Client: The target is a STAS/SEC14 domain-containing protein: MSNFLEQYSCKARHNFEFGIVRFYEDFLITELKEGACFNINDAYKISKLIPDYFQDRPFGYISNRINSYAVTPTDYLKIKEVFPTINSLAAVIHSSMQKSVIEIENSFLENQILDFDNLEDAIKWTKLKLKEKNN

The starting minibinder is: NKKLKKKSFTDQEVKQFAKAIDQAIELLDDYPELIAKMVEIIIKPIEEAENPSKLQIEISIKQIKALLKLAKKTGNKKAEKLAKKALKILEKLQ

Predicted complex (target, then binder):
């Protein structure tokens, strides 16, 4: 359990077949299950919840990669279609192989994913990017 | 000049990486400019590993062969040259 998360109010925790998604005031954190194959249909299940928590406001997306899983590359190409109000995309990595996976994903996303070694830095960056958008 | 090589990768990490590459290959008909980059991404962890696993080497050979075929199909000469070079590296490690 991370003590720094206690300073943020978790609005909801959704347990999907592919993993857990936690909603905060203006960002969400995903933690997918070991061996999950995350595809665009799974992404749309998250997207259906965005209006309930963020309405039409910009929000941060943080992928906390605590497990080994795969993302379908066609989902990289459709990120703005699935999440029209996404403001930032962060990944927290826990191994050097995960950095190589991020490099593959960024090849299709024009380097839009910024990777971090820990969740605190990812949240800090995400909040900074939201502040820049909101003035 | 002395550089420490990275730790060995687990079978699960190798399989995760392999699946990401296989999925990317499915898109490369439409993104032939990325074939060379995928070759480099595959070979980099093998060159950095102290003792790359037999599983990783075998999977990488299969994937580089697929990328070579795509490079030829799409006329990507840079990617074709890089894929051939990567196969030489991998075959020496078998």

Consultant: Every structure and outcome here is predicted, and none is measured.

Client: Will the target be bound less tightly with leucine in place of the binder's Lys6 and methionine in place of its Lys37?

Consultant: Yes, far less tightly, by prediction. Lys6 has no stable contact, but Lys37 hydrogen-bonds to target Ser107, which methionine's side chain is unlikely to do. The variant cannot be placed reliably, so the cause is uncertain.

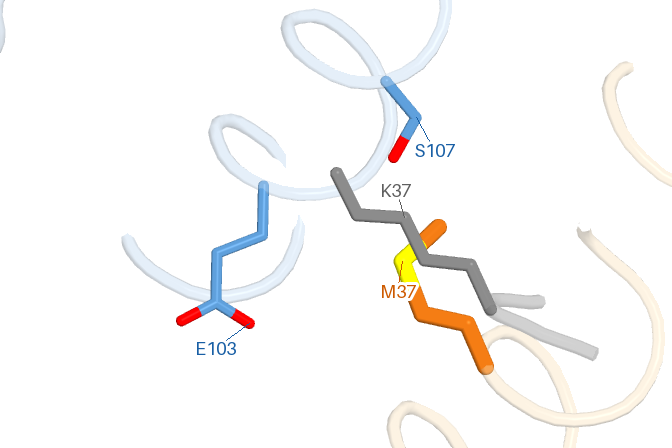
Methionine in place of Lys37 near target Glu103 and Ser107, with the old side chain gray, the new orange and target residues blue. Only one of the repeated predictions is pictured each time, with dashes for its possible hydrogen bonds; a bond that most other predictions lack is treated as absent in the text.

Client: Might phenylalanine in place of Leu4 and methionine in place of Ile21 give poorer binding?

Consultant: No; better binding is expected, and this becomes the parent sequence. Binder position 21 rests against target Ile104 either way, and position 4 has no lasting contact, leaving the gain unexplained.

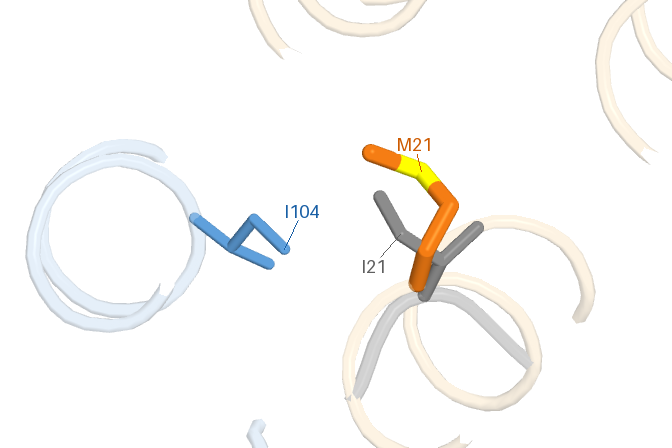
Methionine in place of Ile21, beside target Ile104.

Client: How should valine in place of Gln16, phenylalanine in place of Met21 and tyrosine in place of Lys37 rank against the parent sequence?

Consultant: Below it in predicted binding. Phe21 still meets target Ile104, but Val16 loses a hydrogen bond to the backbone of target Tyr69, and Tyr37 loses one to target Ser107. Those losses may contribute.

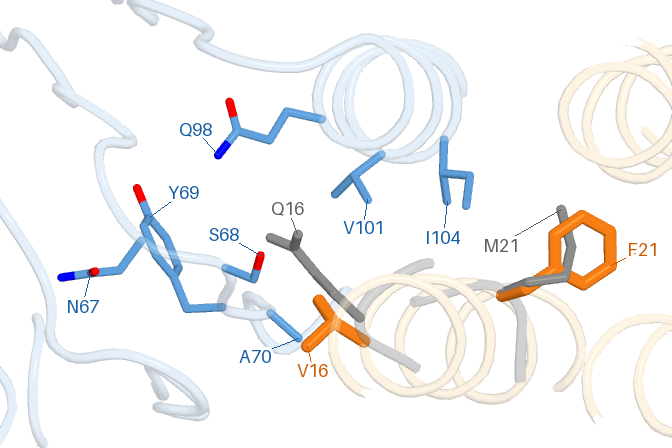
Valine in place of Gln16 and phenylalanine in place of Met21, near target Tyr69 and Ile104.

Client: Is binding preserved, improved or reduced with glutamate in place of Lys7, methionine in place of Gln16 and phenylalanine in place of Tyr31?

Consultant: Roughly preserved, as modelled, so the parent sequence stays. Met16 gives up the bond to target Tyr69, while Phe31 adds a possibly compensating contact with target Leu77. Glu7 finds no steady partner.

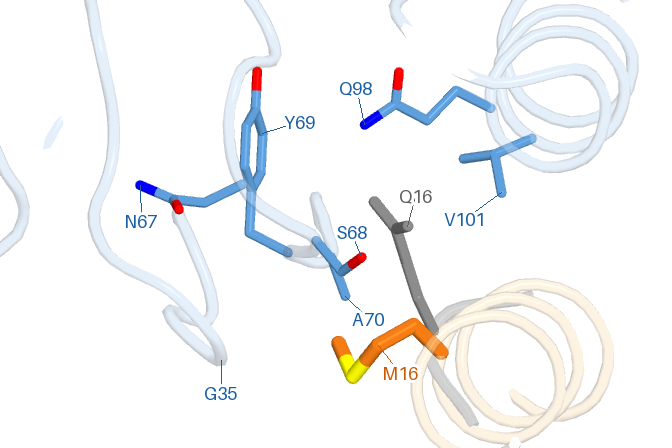
Methionine in place of Gln16, near target Ser68 and Tyr69.

Client: Say whether arginine in place of Lys7, leucine in place of Ala24 and proline in place of Ile41 hurt or help binding.

Consultant: They are predicted to hurt greatly. Arg7 only grazes the target, Leu24 gains target Pro73 and Ile104, and binder Lys37 loses its bond to target Ser107. Proline, lacking a backbone amide hydrogen, may distort the binder's second helix.

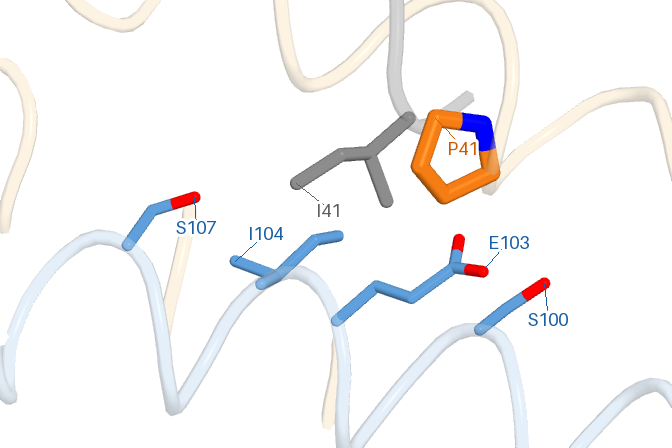
Proline in place of Ile41, near target Ser100, Glu103 and Ile104.

Client: Will binding be less tight with valine in place of both Ala24 and Leu28, and threonine in place of Ile41?

Consultant: Yes, far weaker binding is predicted. Neither valine reaches target Phe108, and binder Phe17 loses target Ser100 and Ile104. Thr41 exchanges target Glu103 for Ser100. Poorer coverage of the hydrophobic surface may be responsible.

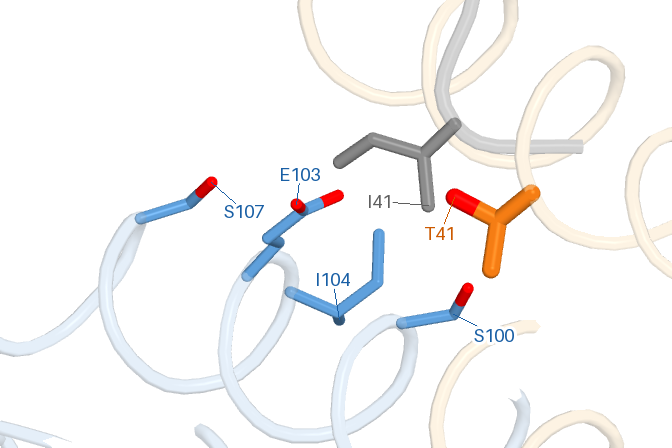
Threonine in place of Ile41, near target Ser100, Glu103 and Ile104.

Client: Might tryptophan in place of Phe17, phenylalanine in place of Leu28 and valine in place of Ile41 give poorer binding?

Consultant: Yes, much poorer binding is expected. Phe17, in the binder's first helix, nestles among target Met97, Ser100, Val101 and Ile104. No trustworthy arrangement emerges for the variant, so its contacts offer no explanation.

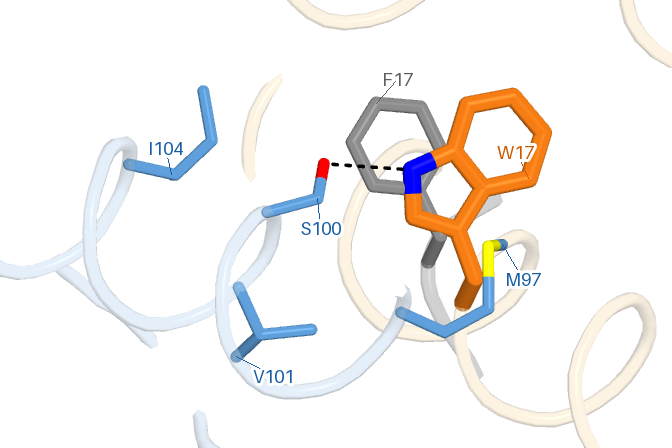
Tryptophan in place of Phe17, with target Met97, Ser100, Val101 and Ile104.

Client: How should serine in place of Glu13, tryptophan in place of Phe17 and leucine in place of Lys19 rank?

Consultant: Below the parent sequence, by prediction. Trp17 and Leu19 keep the old neighbours, and Trp17 adds a hydrogen bond to target Ser100. The shorter Ser13 loses one to target Ser95, but this trial cannot separate the effects.

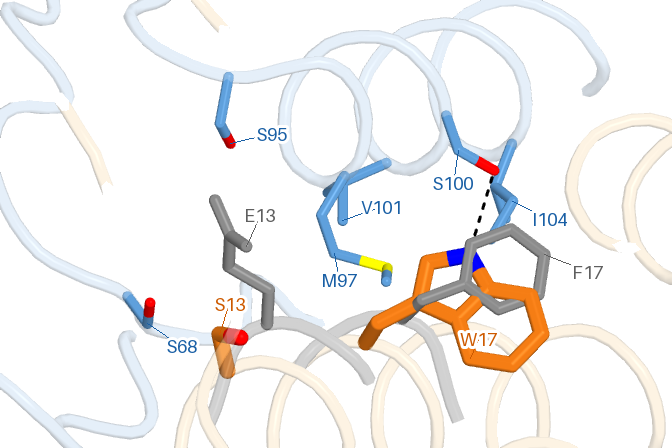
Tryptophan in place of Phe17 and serine in place of Glu13, near target Ser95, Met97 and Ser100.

Client: Is binding preserved, improved or reduced with glutamate in place of Lys7, threonine in place of Ala20 and phenylalanine in place of Tyr31?

Consultant: Improved, as computed, and all three are kept. Where alanine only brushes the target, Thr20 hydrogen-bonds to the backbone of target Val71 and lies against Ile104, plausibly suiting its mix of hydroxyl and methyl groups. In the binder's loops, Glu7 bonds to target Ser96 and Phe31 adds target Leu77. Those two mutations also appear in the earlier neutral trial, which hints at Thr20, although position 16 differs too.

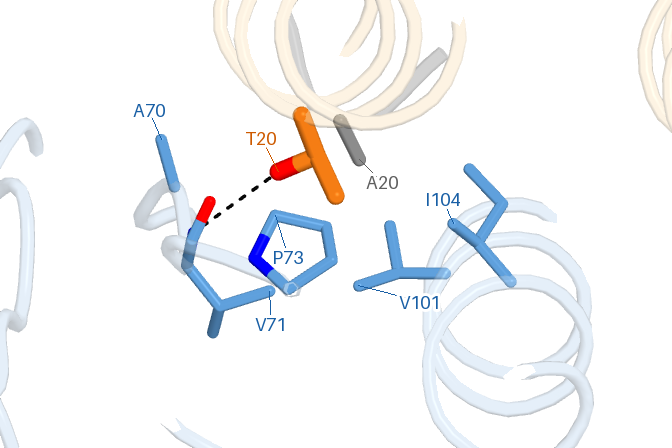
Threonine in place of Ala20, near target Val71 and Ile104.

Client: Say whether tryptophan in place of Lys2, valine in place of Phe17 and asparagine in place of Leu34 hurt or help.

Consultant: They hurt predicted binding. The smaller Val17 loses target Ser100 and Ile104, while polar Asn34 bonds to the backbone of target Ser107 but leaves Phe108. Trp2 has no stable contact. Reduced hydrophobic burial is a likely cost.

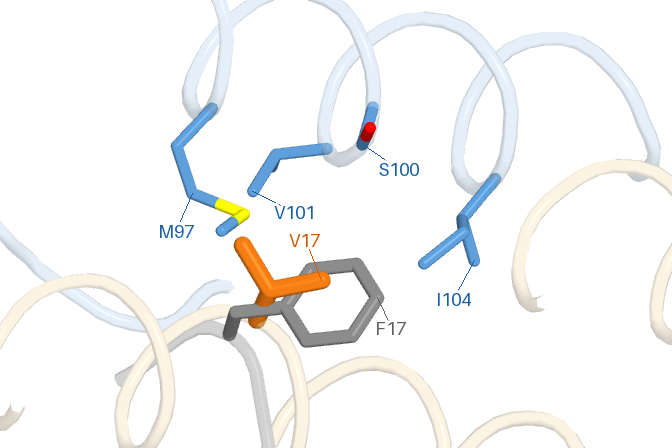
Valine in place of Phe17, near target Met97, Val101 and Ile104.

Client: Will the target be held less tightly with lysine in place of Glu7, leucine in place of Thr20 and phenylalanine in place of Ile35?

Consultant: Yes, far less tightly, as modelled. Lys7 loses the bonds to target Ser96, and Leu20, despite making nonpolar contacts, has no hydroxyl for target Val71. Phe35 stays unengaged, so the missing hydrogen bonds probably matter.

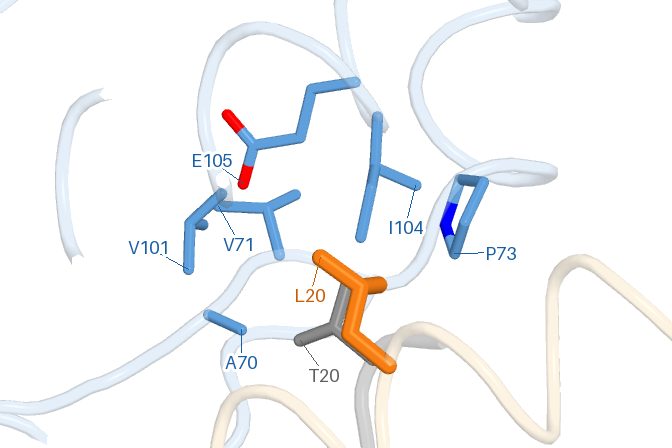
Leucine in place of Thr20, near target Val71, Pro73 and Ile104.

Client: Might aspartate in place of Glu13, asparagine in place of Gln23 and threonine in place of Ile41 give poorer binding?

Consultant: No; similar binding is expected, and the parent sequence stays. Asp13 adds a hydrogen bond to target Ser68, and Asn23 bonds to the backbone of target Val71 instead of Thr72. Perhaps offsetting this, Thr41 loses target Ser100 and Ile104, and binder Glu7 its bonds to target Ser96.

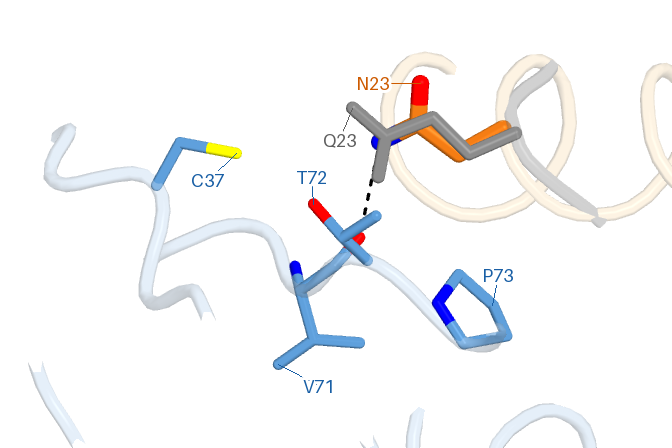
Asparagine in place of Gln23, near target Val71 and Thr72.

Client: How should aspartate in place of Gln12, tyrosine in place of Phe17 and phenylalanine in place of Lys37 rank?

Consultant: Below the parent sequence in computed binding. Tyr17 gains a hydrogen bond to target Gln98, but Asp12 leaves target Glu34, possibly through charge repulsion, and Phe37 cannot hydrogen-bond to target Ser107. Bonds to target Ser95 and Ser96 also disappear.

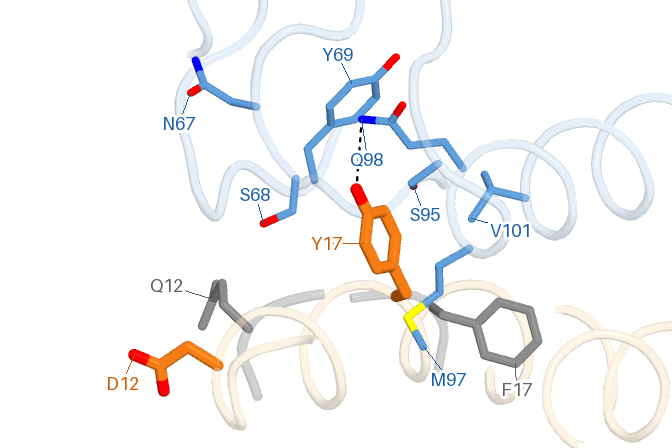
Tyrosine in place of Phe17 and aspartate in place of Gln12, with target Ser68, Met97 and Gln98.

Client: Is binding preserved, improved or reduced with methionine in place of both Gln16 and Ala24, and lysine in place of Glu91?

Consultant: Improved, by prediction, and all three carry forward. Met24 keeps target Phe108 and also reaches Pro73 and Ile104, so its flexible chain may fill this nonpolar patch better. Met16 trades a hydrogen bond to target Ala70's backbone for packing there. Lys91 has no steady contact.

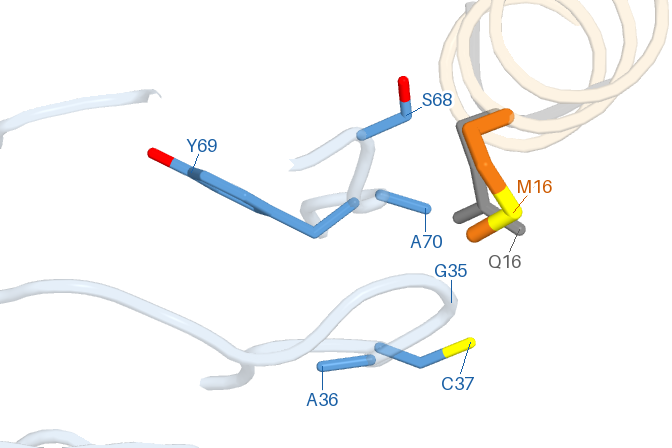
Methionine in place of Gln16, near target Gly35, Ser68, Tyr69 and Ala70.

Client: Say whether lysine in place of Glu7, asparagine in place of Lys19 and glutamate in place of Asp22 hurt or help.

Consultant: They are expected to hurt greatly. Lys7 again forfeits the bonds to target Ser96, the shorter Asn19 loses target Cys37, and Glu22 stays unengaged. The repetition suggests that Glu7 matters, without isolating it.

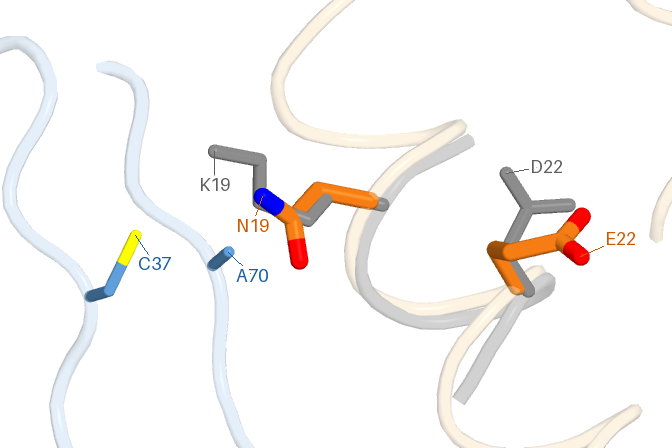
Asparagine in place of Lys19 and glutamate in place of Asp22, with target Cys37 and Ala70.

Client: Will binding be less tight with glutamate in place of Leu27, alanine in place of Pro45 and asparagine in place of Glu48?

Consultant: No, tighter binding is predicted, making this the parent sequence. Unlike the glutamate, Asn48 touches and hydrogen-bonds to target Ser96. Glu27 keeps the contact with target Thr74. Ala45 only skims target Met97, but may steady the binder's second helix.

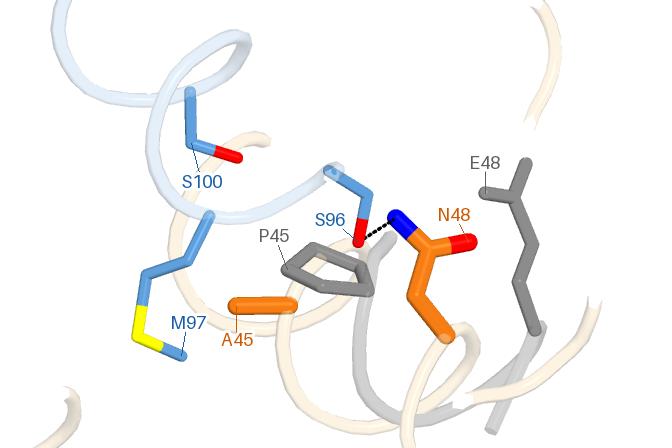
Asparagine in place of Glu48 and alanine in place of Pro45, near target Ser96, Met97 and Ser100.

Client: Might leucine in place of both Lys2 and Phe17, with lysine in place of Glu13, give poorer binding?

Consultant: Yes, much poorer binding is expected. Leu2 loses target Asp117, perhaps removing a charge attraction, and binder Asn48 loses its bond to target Ser96. Leu17 keeps the same partners, while Lys13 brings a reversed charge against target Ser95 and Met97. No single cause stands out.

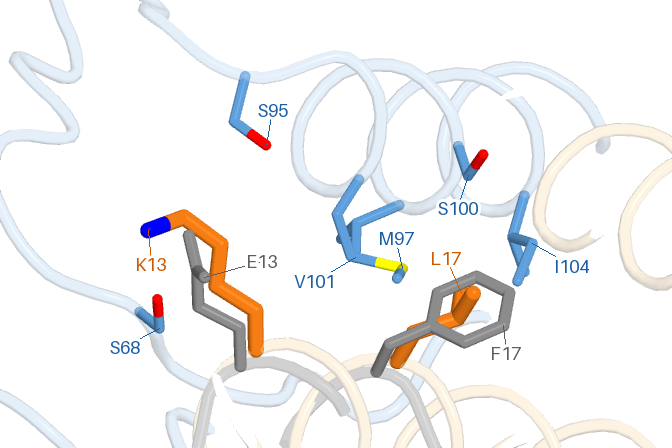
Leucine in place of Phe17 and lysine in place of Glu13, near target Ser95, Met97 and Val101.

Client: How should tryptophan in place of Lys2 and methionine in place of Gln56 rank?

Consultant: About level in predicted binding, so the parent sequence stays. Trp2 only grazes target Asp117, Met56 remains marginal at target Met97, and binder Phe4 loses target Ile93, His94 and Ser95. These loop contacts appear dispensable.

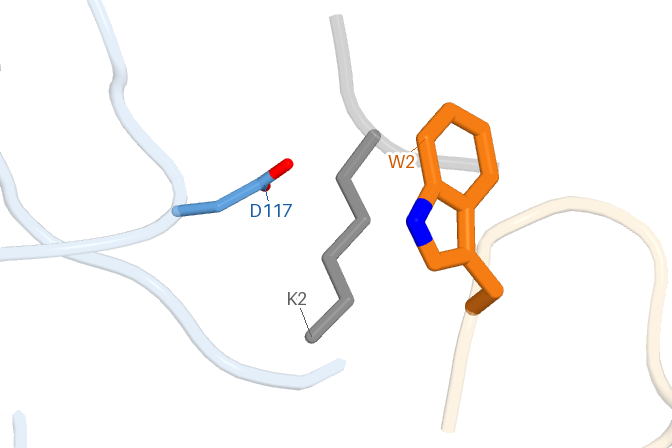
Tryptophan in place of Lys2 near target Asp117, with the old binder overlaid on the new pose.

Client: Which design is best overall?

Consultant: The one from the trial introducing Glu27, Ala45 and Asn48, which also carries Phe4, Glu7, Met16, Thr20, Met21, Met24, Phe31 and Lys91. It has a confidently modelled interface and is predicted to bind far better than the start: NKKFKKESFTDQEVKMFAKTMDQMIEELDDFPELIAKMVEIIIKAIENAENPSKLQIEISIKQIKALLKLAKKTGNKKAEKLAKKALKILKKLQ

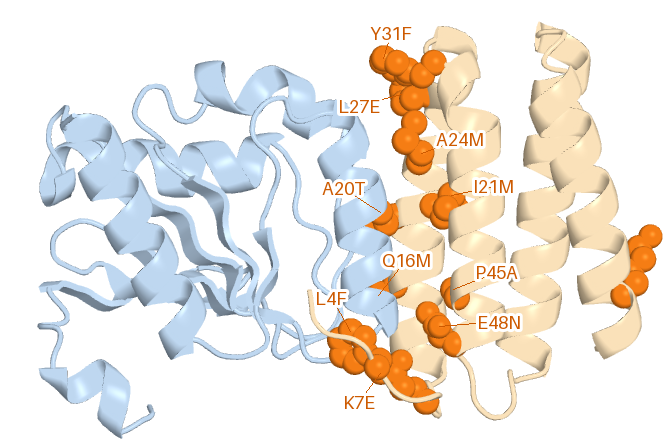
The final complex, with the target pale blue, the binder pale orange and side chains differing from the start as orange spheres.

Client: What does this target want from a binder?

Consultant: The predictions favor nonpolar cover along the target's helical surface: binder Phe17 against target Met97 and Val101, binder Met21, Met24 and Ile41 against target Ile104, and binder Phe31 and Leu34 against target Phe108. The long side chains of binder Met16 and Lys19 cover the target's loops around Ala70.

They also favor hydrogen-bonding partners: binder Thr20 for the backbone of target Val71, binder Glu7 and Asn48 for target Ser96, binder Gln12 for target Glu34, and binder Lys37 for target Ser107.

Because the mutations come in groups, each preference is an inference. In the binder, the predictions disfavor replacing Phe17, whether with larger or smaller residues, as well as lysine at 7 once Thr20 is present, leucine at 20, methionine or aromatics at 37, and proline at 41.